Side-chain substitutions in a nanobody against an Enterococcus DUF4828 protein

The target is a DUF4828 domain-containing protein from Enterococcus, or possibly one domain of it: MKKKQEKSFDPSQYQGVWSFIDDNQQNEQLRVSPTFDFSINDHSLGTTLIELNEQQLIVRDHYGYYLTLSYEKMTFYDESTDSTYQIKKIGH

The starting binder is a nanobody of 113 residues: DVQLQASGGGSVQAGGSLRLSCVASQNVYSFIPMGWYRQVPGSQRERVALIIGSQTRYAGSVEGRFTISRDNAKNSIYLQMNNLKPEDSAVYYCRAKDDKAYWGQGTQVTVSS

A model of the two together, with the target as the first chain:
């Protein structure tokens, strides 16, 4: 009898388009691709996947800064600016 | 609001070790950035160590000597400081970055040559 391995969560919960208000009170869009690459305003950040679980998605950008999408708190943390943003999913 | 209390400071000779503790008043999720900062009089606070989930980052001046860790069951983070140098003398603060920065009270570390 073959063992089945079931995921405890669906990683696609992070994928799609998220909106947030930046430090200059501008509306921004964060896109998370099917391969978990982050883009802001259609510019890829060249990210590498570091950690992926039900509570959070952590990537590292081209300059080596951590970027964290917390599904539990619905926040986006950017280490380079030490900023935490509330996010809402708005599409794909 | 999160209340943080840092402890474990003290005086030690160069080459010695200390372990700082920081306990939170309520459950702080493991994905919230937490860290240790230090400050000498007349200078800005500098980040010494950061922990986000299972990931850690250190200031270059302490890498290889300091280790940050988290114990979620005790709502605590720690800083193990080994091979201490006089330039490590400072007031050490723990920090949690949620919607804003929450700071613990400082604990003094003094390293004598």
């Amino acid at each position: 009898m073959k063992k089945k391995q079931e995921k405890s969560f669906d990683p696609s919960q992070y994928q799609g388009v998220w909106s947030f208000i930046d430090d200059n009170q501008q509306n921004e869009q964060l896109r998370v691709s099917p391969t978990f690459d982050f883009s802001i305003n259609d510019h890829s950040l060249g990210t590498t996947l570091i950690e992926l679980n039900e509570q959070q998605l952590i990537v590292r950008d081209h300059y080596g800064y951590y970027l964290t999408l917390s599904y539990e708190k619905m926040t986006f943390y950017d280490e380079s600016t030490d900023s935490t943003y509330q996010i809402k999913k708005i599409g794909h | 609001d999160v209340q943080l209390q840092a402890s474990g400071g003290g005086s030690v000779q160069a080459g010695g070790s200390l372990r700082l503790s920081c306990v939170a008043s309520q459950n702080v999720y493991s994905f919230i950035p937490m860290g240790w900062y230090r400050q000498v009089p007349g200078s800005q606070r500098e980040r010494v160590a950061l922990i986000i989930g299972s990931q850690t980052r250190y200031a270059g001046s302490v890498e290889g000597r300091f280790t940050i860790s988290r114990d979620n069951a005790k709502n605590s983070i720690y800083l193990q400081m080994n091979n201490l140098k006089p330039e490590d003398s400072a007031v050490y603060y723990c920090r949690a970055k949620d919607d804003k920065a929450y700071w613990g009270q400082g604990t003094q570390v003094t390293v004598s040559s």

The site lies mostly on the target's strands, where Y66 and Y77 offer aromatic surface and E51, E79 and D82 carry negative charge. The nanobody's CDR1 loop meets target E72, K73 and Y77, CDR2 stretches from target E51 across Y66 to E79, and CDR3 reaches target K73, D82 and T84. Framework residue R47 also pairs with target E79.

Numbering runs sequentially along each chain and follows no antibody scheme. Each variant makes one substitution in the incumbent, the best design so far. All structures and effects on binding here are computed predictions, not laboratory measurements.

Variant 1. Changing S to R at position 54, in CDR2, makes predicted binding far weaker. Serine hydrogen-bonds to target E51 through both its backbone and its side chain. Arginine could in principle pair with that glutamate, but the variant cannot be placed reliably on the target. The long side chain may not fit where a small hydroxyl does.

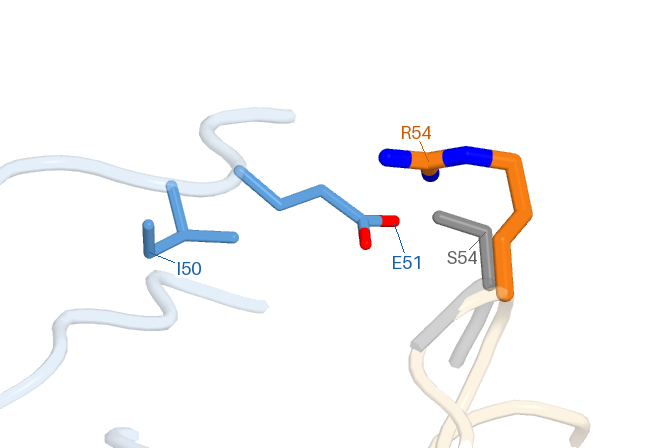
S to R at position 54 near target I50 and E51, laid onto the earlier pose, with the old side chain gray, the new one orange and target residues blue. In every panel, a dashed line is a polar contact in that particular model; a bond that most other predictions lack is treated as absent in the text.

Variant 2. With D to I at position 99, in CDR3, the nanobody is predicted to bind better. Aspartate has no steady partner, whereas isoleucine rests against target T84, Y85 and Q86. Covering this strand with a nonpolar side chain plausibly outweighs losses elsewhere, including the hydrogen bond from binder K97 to target T84. This variant becomes the incumbent.

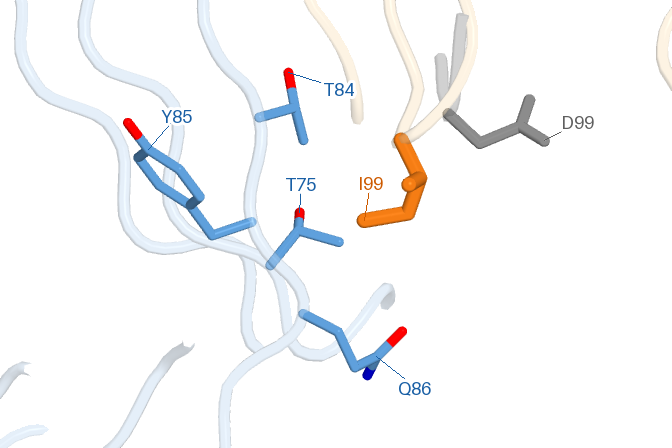
D to I at position 99, with target T75, T84, Y85 and Q86.

Variant 3. Substituting R to K at position 57, in CDR2, gives a better predicted binder. Lysine keeps the salt bridge to target E79, the packing against Y66 and the hydrogen bond to the G64 backbone. Unlike arginine, it does not hold its positive charge close to target R60, so reduced repulsion is the likely benefit. The new incumbent carries both K57 and I99.

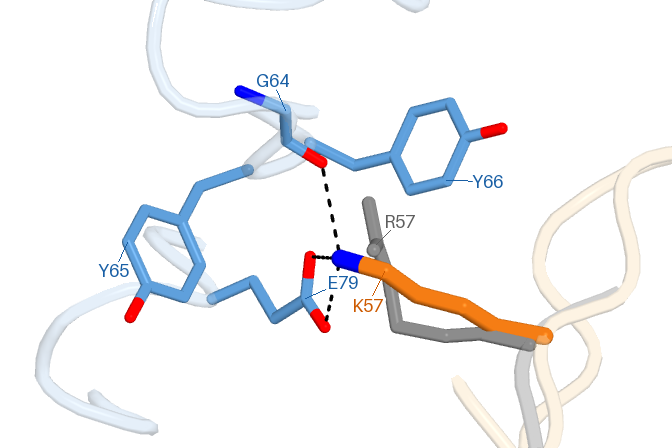
R to K at position 57, with target G64, Y65, Y66 and E79.

Variant 4. S to T at position 54 leaves predicted binding about the same. Threonine preserves serine's hydrogen bonding to target E51 and adds some packing there. Taken with variant 1, this suggests that a small hydroxyl side chain suits the position and an extra methyl matters little. The incumbent keeps serine.

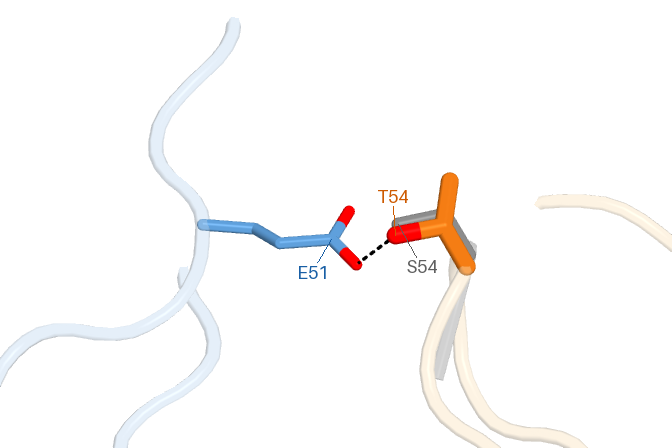
S to T at position 54, beside target E51.

Variant 5. After G to S at position 53, in CDR2, the nanobody is predicted to bind about as well as the incumbent. Glycine only grazes the target, while serine hydrogen-bonds to its E51. Binder Y29 also gains contact with target E72 and K73, but binder S30 and F31 lose backbone hydrogen bonds. The gains and losses may cancel, and glycine stays.

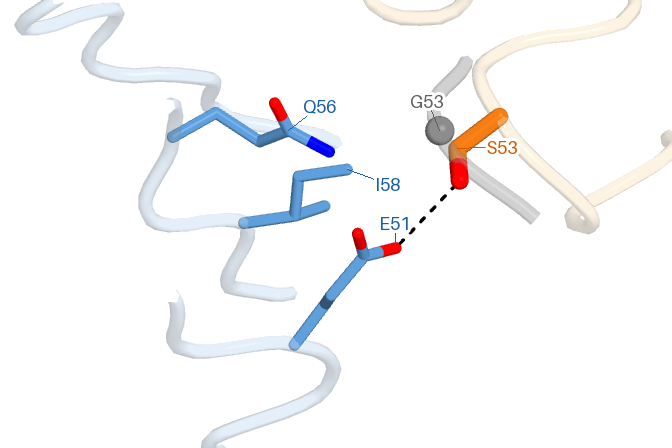
G to S at position 53, with target E51, Q56 and I58.

Variant 6. I to R at position 52, in CDR2, produces a far poorer predicted binder. Isoleucine nestles among target I58, Y66, T68 and Y77. With arginine the nanobody adopts a different pose, in which the new side chain forms salt bridges with target D61 and D78. The original, largely nonpolar patch probably cannot accommodate a long charged residue, and the new charge pairs do not compensate.

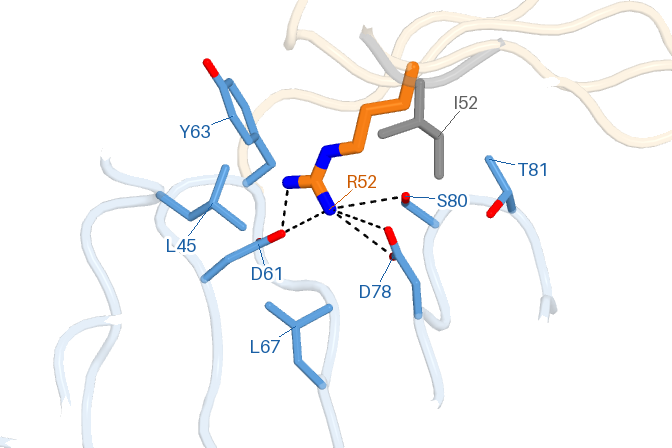
I to R at position 52, with the old binder laid onto the new pose near target L45, D61, D78 and S80.

Variant 7. On changing P to E at position 33, in CDR1, predicted binding becomes much weaker. Proline lies against the ring of target Y77. The glutamate variant has no dependable pose, so any explanation is tentative, but a carboxylate is a poor match for an aromatic face and might be repelled by target D82.

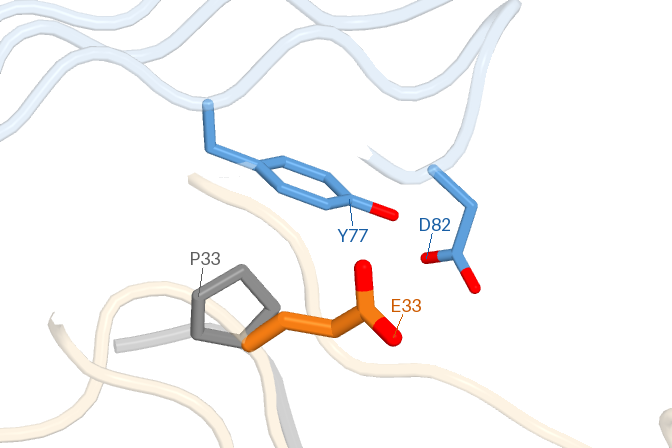
P to E at position 33, laid onto the earlier pose beside target Y77 and D82.

Variant 8. The design with Q to Y at position 55, in CDR2, is predicted to bind far worse. Glutamine touches target I50 and Y66 and hydrogen-bonds to E51. Tyrosine keeps the packing and reaches target I58, but the hydrogen bond disappears and binder I52 loses its own contact with I58. Either the missing bond or the bulky ring could be responsible.

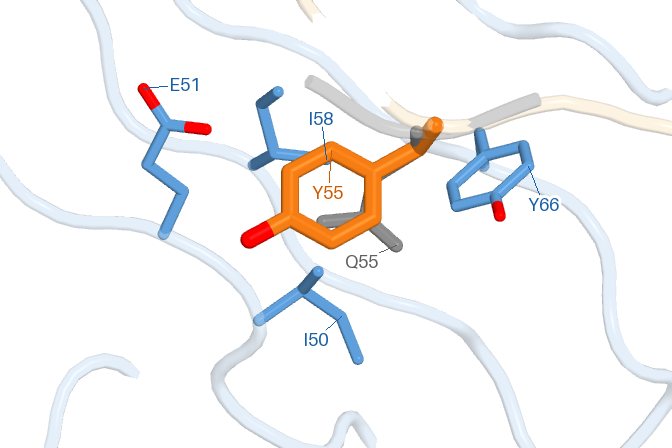
Q to Y at position 55, with target I50, E51, I58 and Y66.

Variant 9. Q to A at position 55 yields a comparable predicted binder and is not carried forward. Alanine touches only target Y66, while binder F31 and T56 gain backbone hydrogen bonds to the target. Since alanine also gives up the bond to target E51, bulk is the likelier explanation for the tyrosine result.

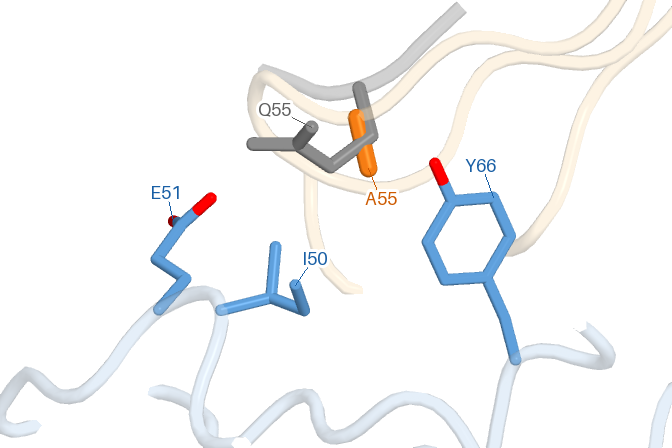
Q to A at position 55, with target I50, E51 and Y66.

Variant 10. With P to S at position 33, predicted binding is weaker. Serine hardly reaches target Y77, which proline packs against, and neighboring contacts rearrange: binder I32 now meets Y77, and binder F31 leaves target E72. A small polar side chain probably offers the ring too little nonpolar surface.

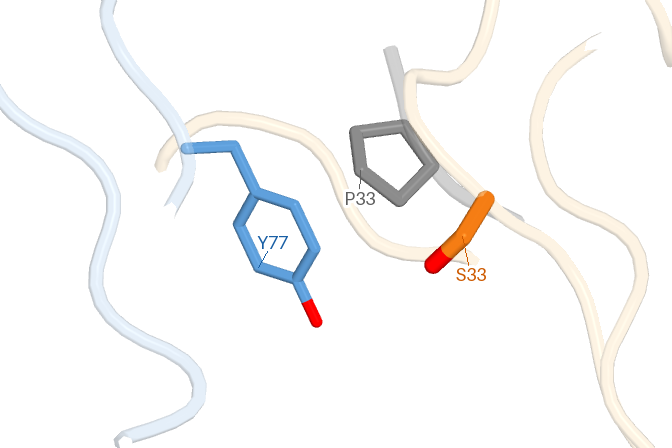
P to S at position 33, beside target Y77.

Variant 11. Substituting I to W at position 99 gives a much poorer predicted binder. Isoleucine's packing along target T84, Y85 and Q86 gives way to glancing contact with target I40, L45 and Y85, and the pose shifts. Hydrophobicity alone seems insufficient here, as the indole is probably too large to lie where isoleucine does.

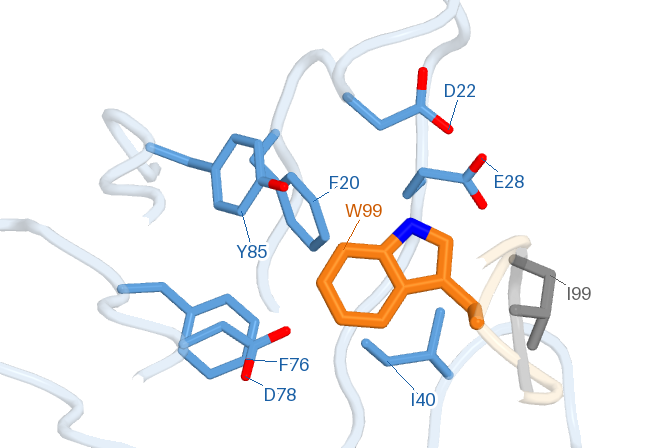
I to W at position 99, with the old binder laid onto the new pose and target residues including F20, I40, F76 and Y85.

Variant 12. R to N at position 95, in CDR3, makes predicted binding far weaker. Arginine forms a salt bridge with target D82, whereas the shorter, neutral asparagine finds no lasting partner. The pose shifts and hydrogen bonds from CDR1 and CDR2 are lost, suggesting that this charge pair helps orient the whole nanobody.

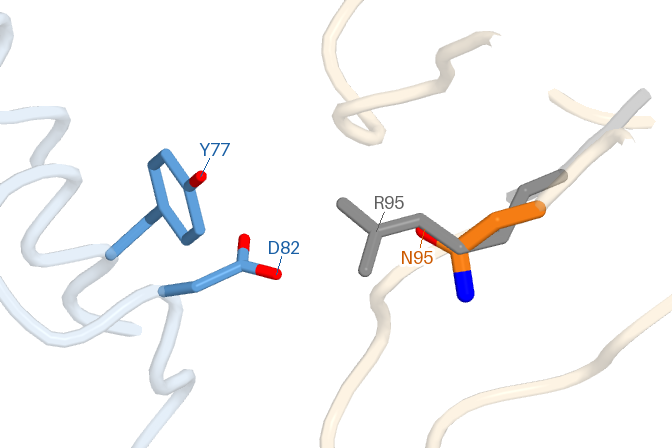
R to N at position 95, with target Y77 and D82.

Variant 13. Given I to R at position 32, in CDR1, the nanobody is predicted to bind much worse. Both side chains lie against target K73, but arginine brings a positive charge close to the lysine's own. Repulsion is the likely cause, since isoleucine can touch the lysine's hydrocarbon stem without that penalty.

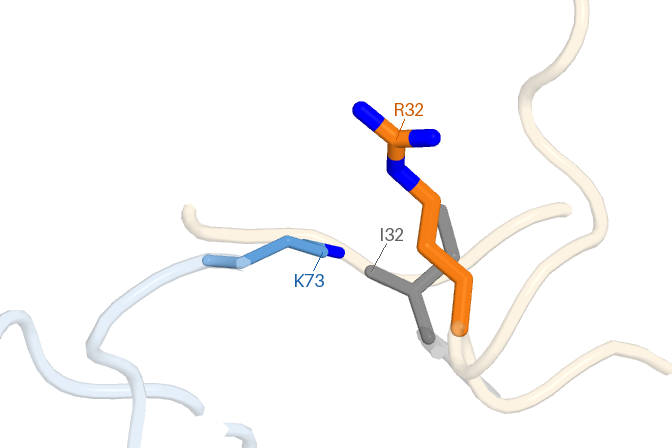
I to R at position 32, beside target K73.

Variant 14. L to K at position 50, in CDR2, results in a poorer predicted binder. Leucine packs against target E79, and lysine forms a salt bridge with it instead. However, binder R47 loses its own bridge to that glutamate. With binder R47 and K57 already serving E79, another positive charge probably just competes with them.

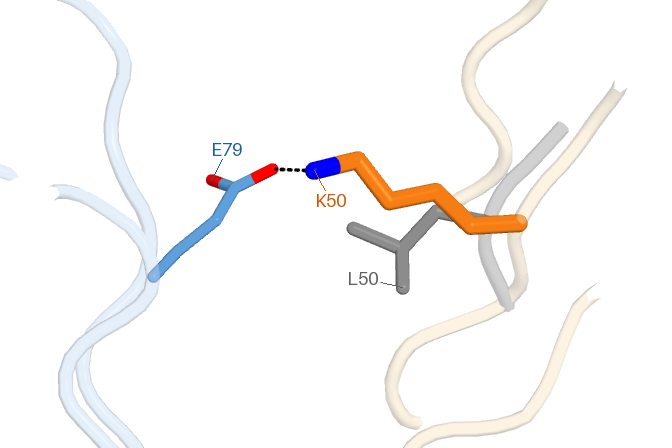
L to K at position 50, beside target E79.

Variant 15. When the substitution is S to R at position 30, in CDR1, predicted binding is far weaker. Serine's backbone hydrogen-bonds to target Q56, and no trustworthy pose emerges for the variant. The contacts do not explain the size of the drop, because variant 5 loses the same bond with little effect.

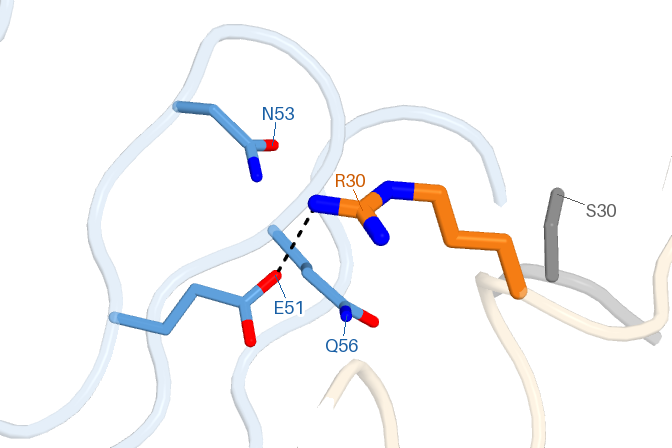
S to R at position 30, laid onto the earlier pose near target E51, N53 and Q56.

Variant 16. P to T at position 33 leaves predicted binding essentially unchanged, and proline stays. Like proline, threonine packs against target Y77. Several neighboring contacts rearrange just as they do with serine, so threonine's extra methyl, by maintaining contact with the ring, plausibly accounts for their different outcomes.

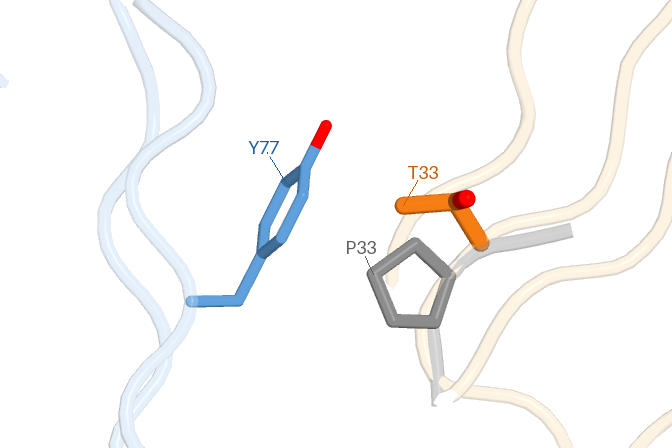
P to T at position 33, beside target Y77.

The best design overall is variant 3, which combines D to I at position 99 with R to K at position 57. It is predicted to bind far better than the starting nanobody, and its interface is modelled with confidence.

Its sequence is: DVQLQASGGGSVQAGGSLRLSCVASQNVYSFIPMGWYRQVPGSQRERVALIIGSQTKYAGSVEGRFTISRDNAKNSIYLQMNNLKPEDSAVYYCRAKDIKAYWGQGTQVTVSS

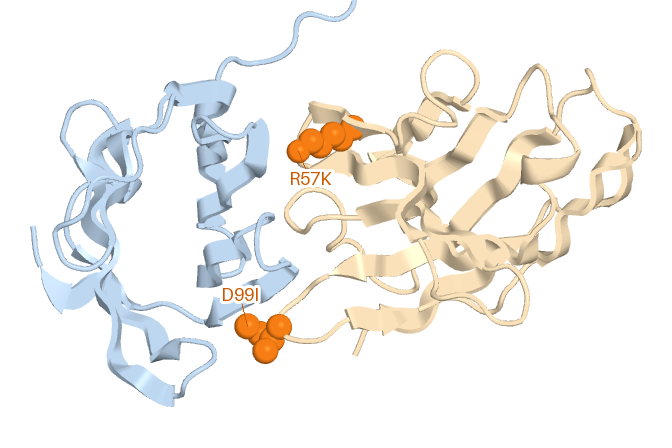
The whole final complex, with the target pale blue, the binder pale orange and the substituted side chains K57 and I99 as orange spheres.

Against this target, the predictions favor modestly sized nonpolar side chains on the strands: binder I52 among target I58, Y66, T68 and Y77, and binder I99 along target T84 to Q86. Binder position 33 needs a compact residue that still packs against target Y77, such as proline or threonine.

They also favor well-placed partners for the target's acids. Binder R95 pairs with target D82, and serine or threonine at position 54 hydrogen-bonds to target E51. Binder R47 and K57 share target E79, with lysine preferred at 57, apparently because it avoids target R60. Position 55 accepts glutamine or alanine, and position 53 glycine or serine.

The predictions argue against large aromatic rings at binder positions 55 and 99, glutamate or serine at 33, and giving up the salt bridge at 95. Although the site has several acidic residues, added positive charge is no shortcut: arginine at 30, 32, 52 or 54 and lysine at 50 all weaken predicted binding.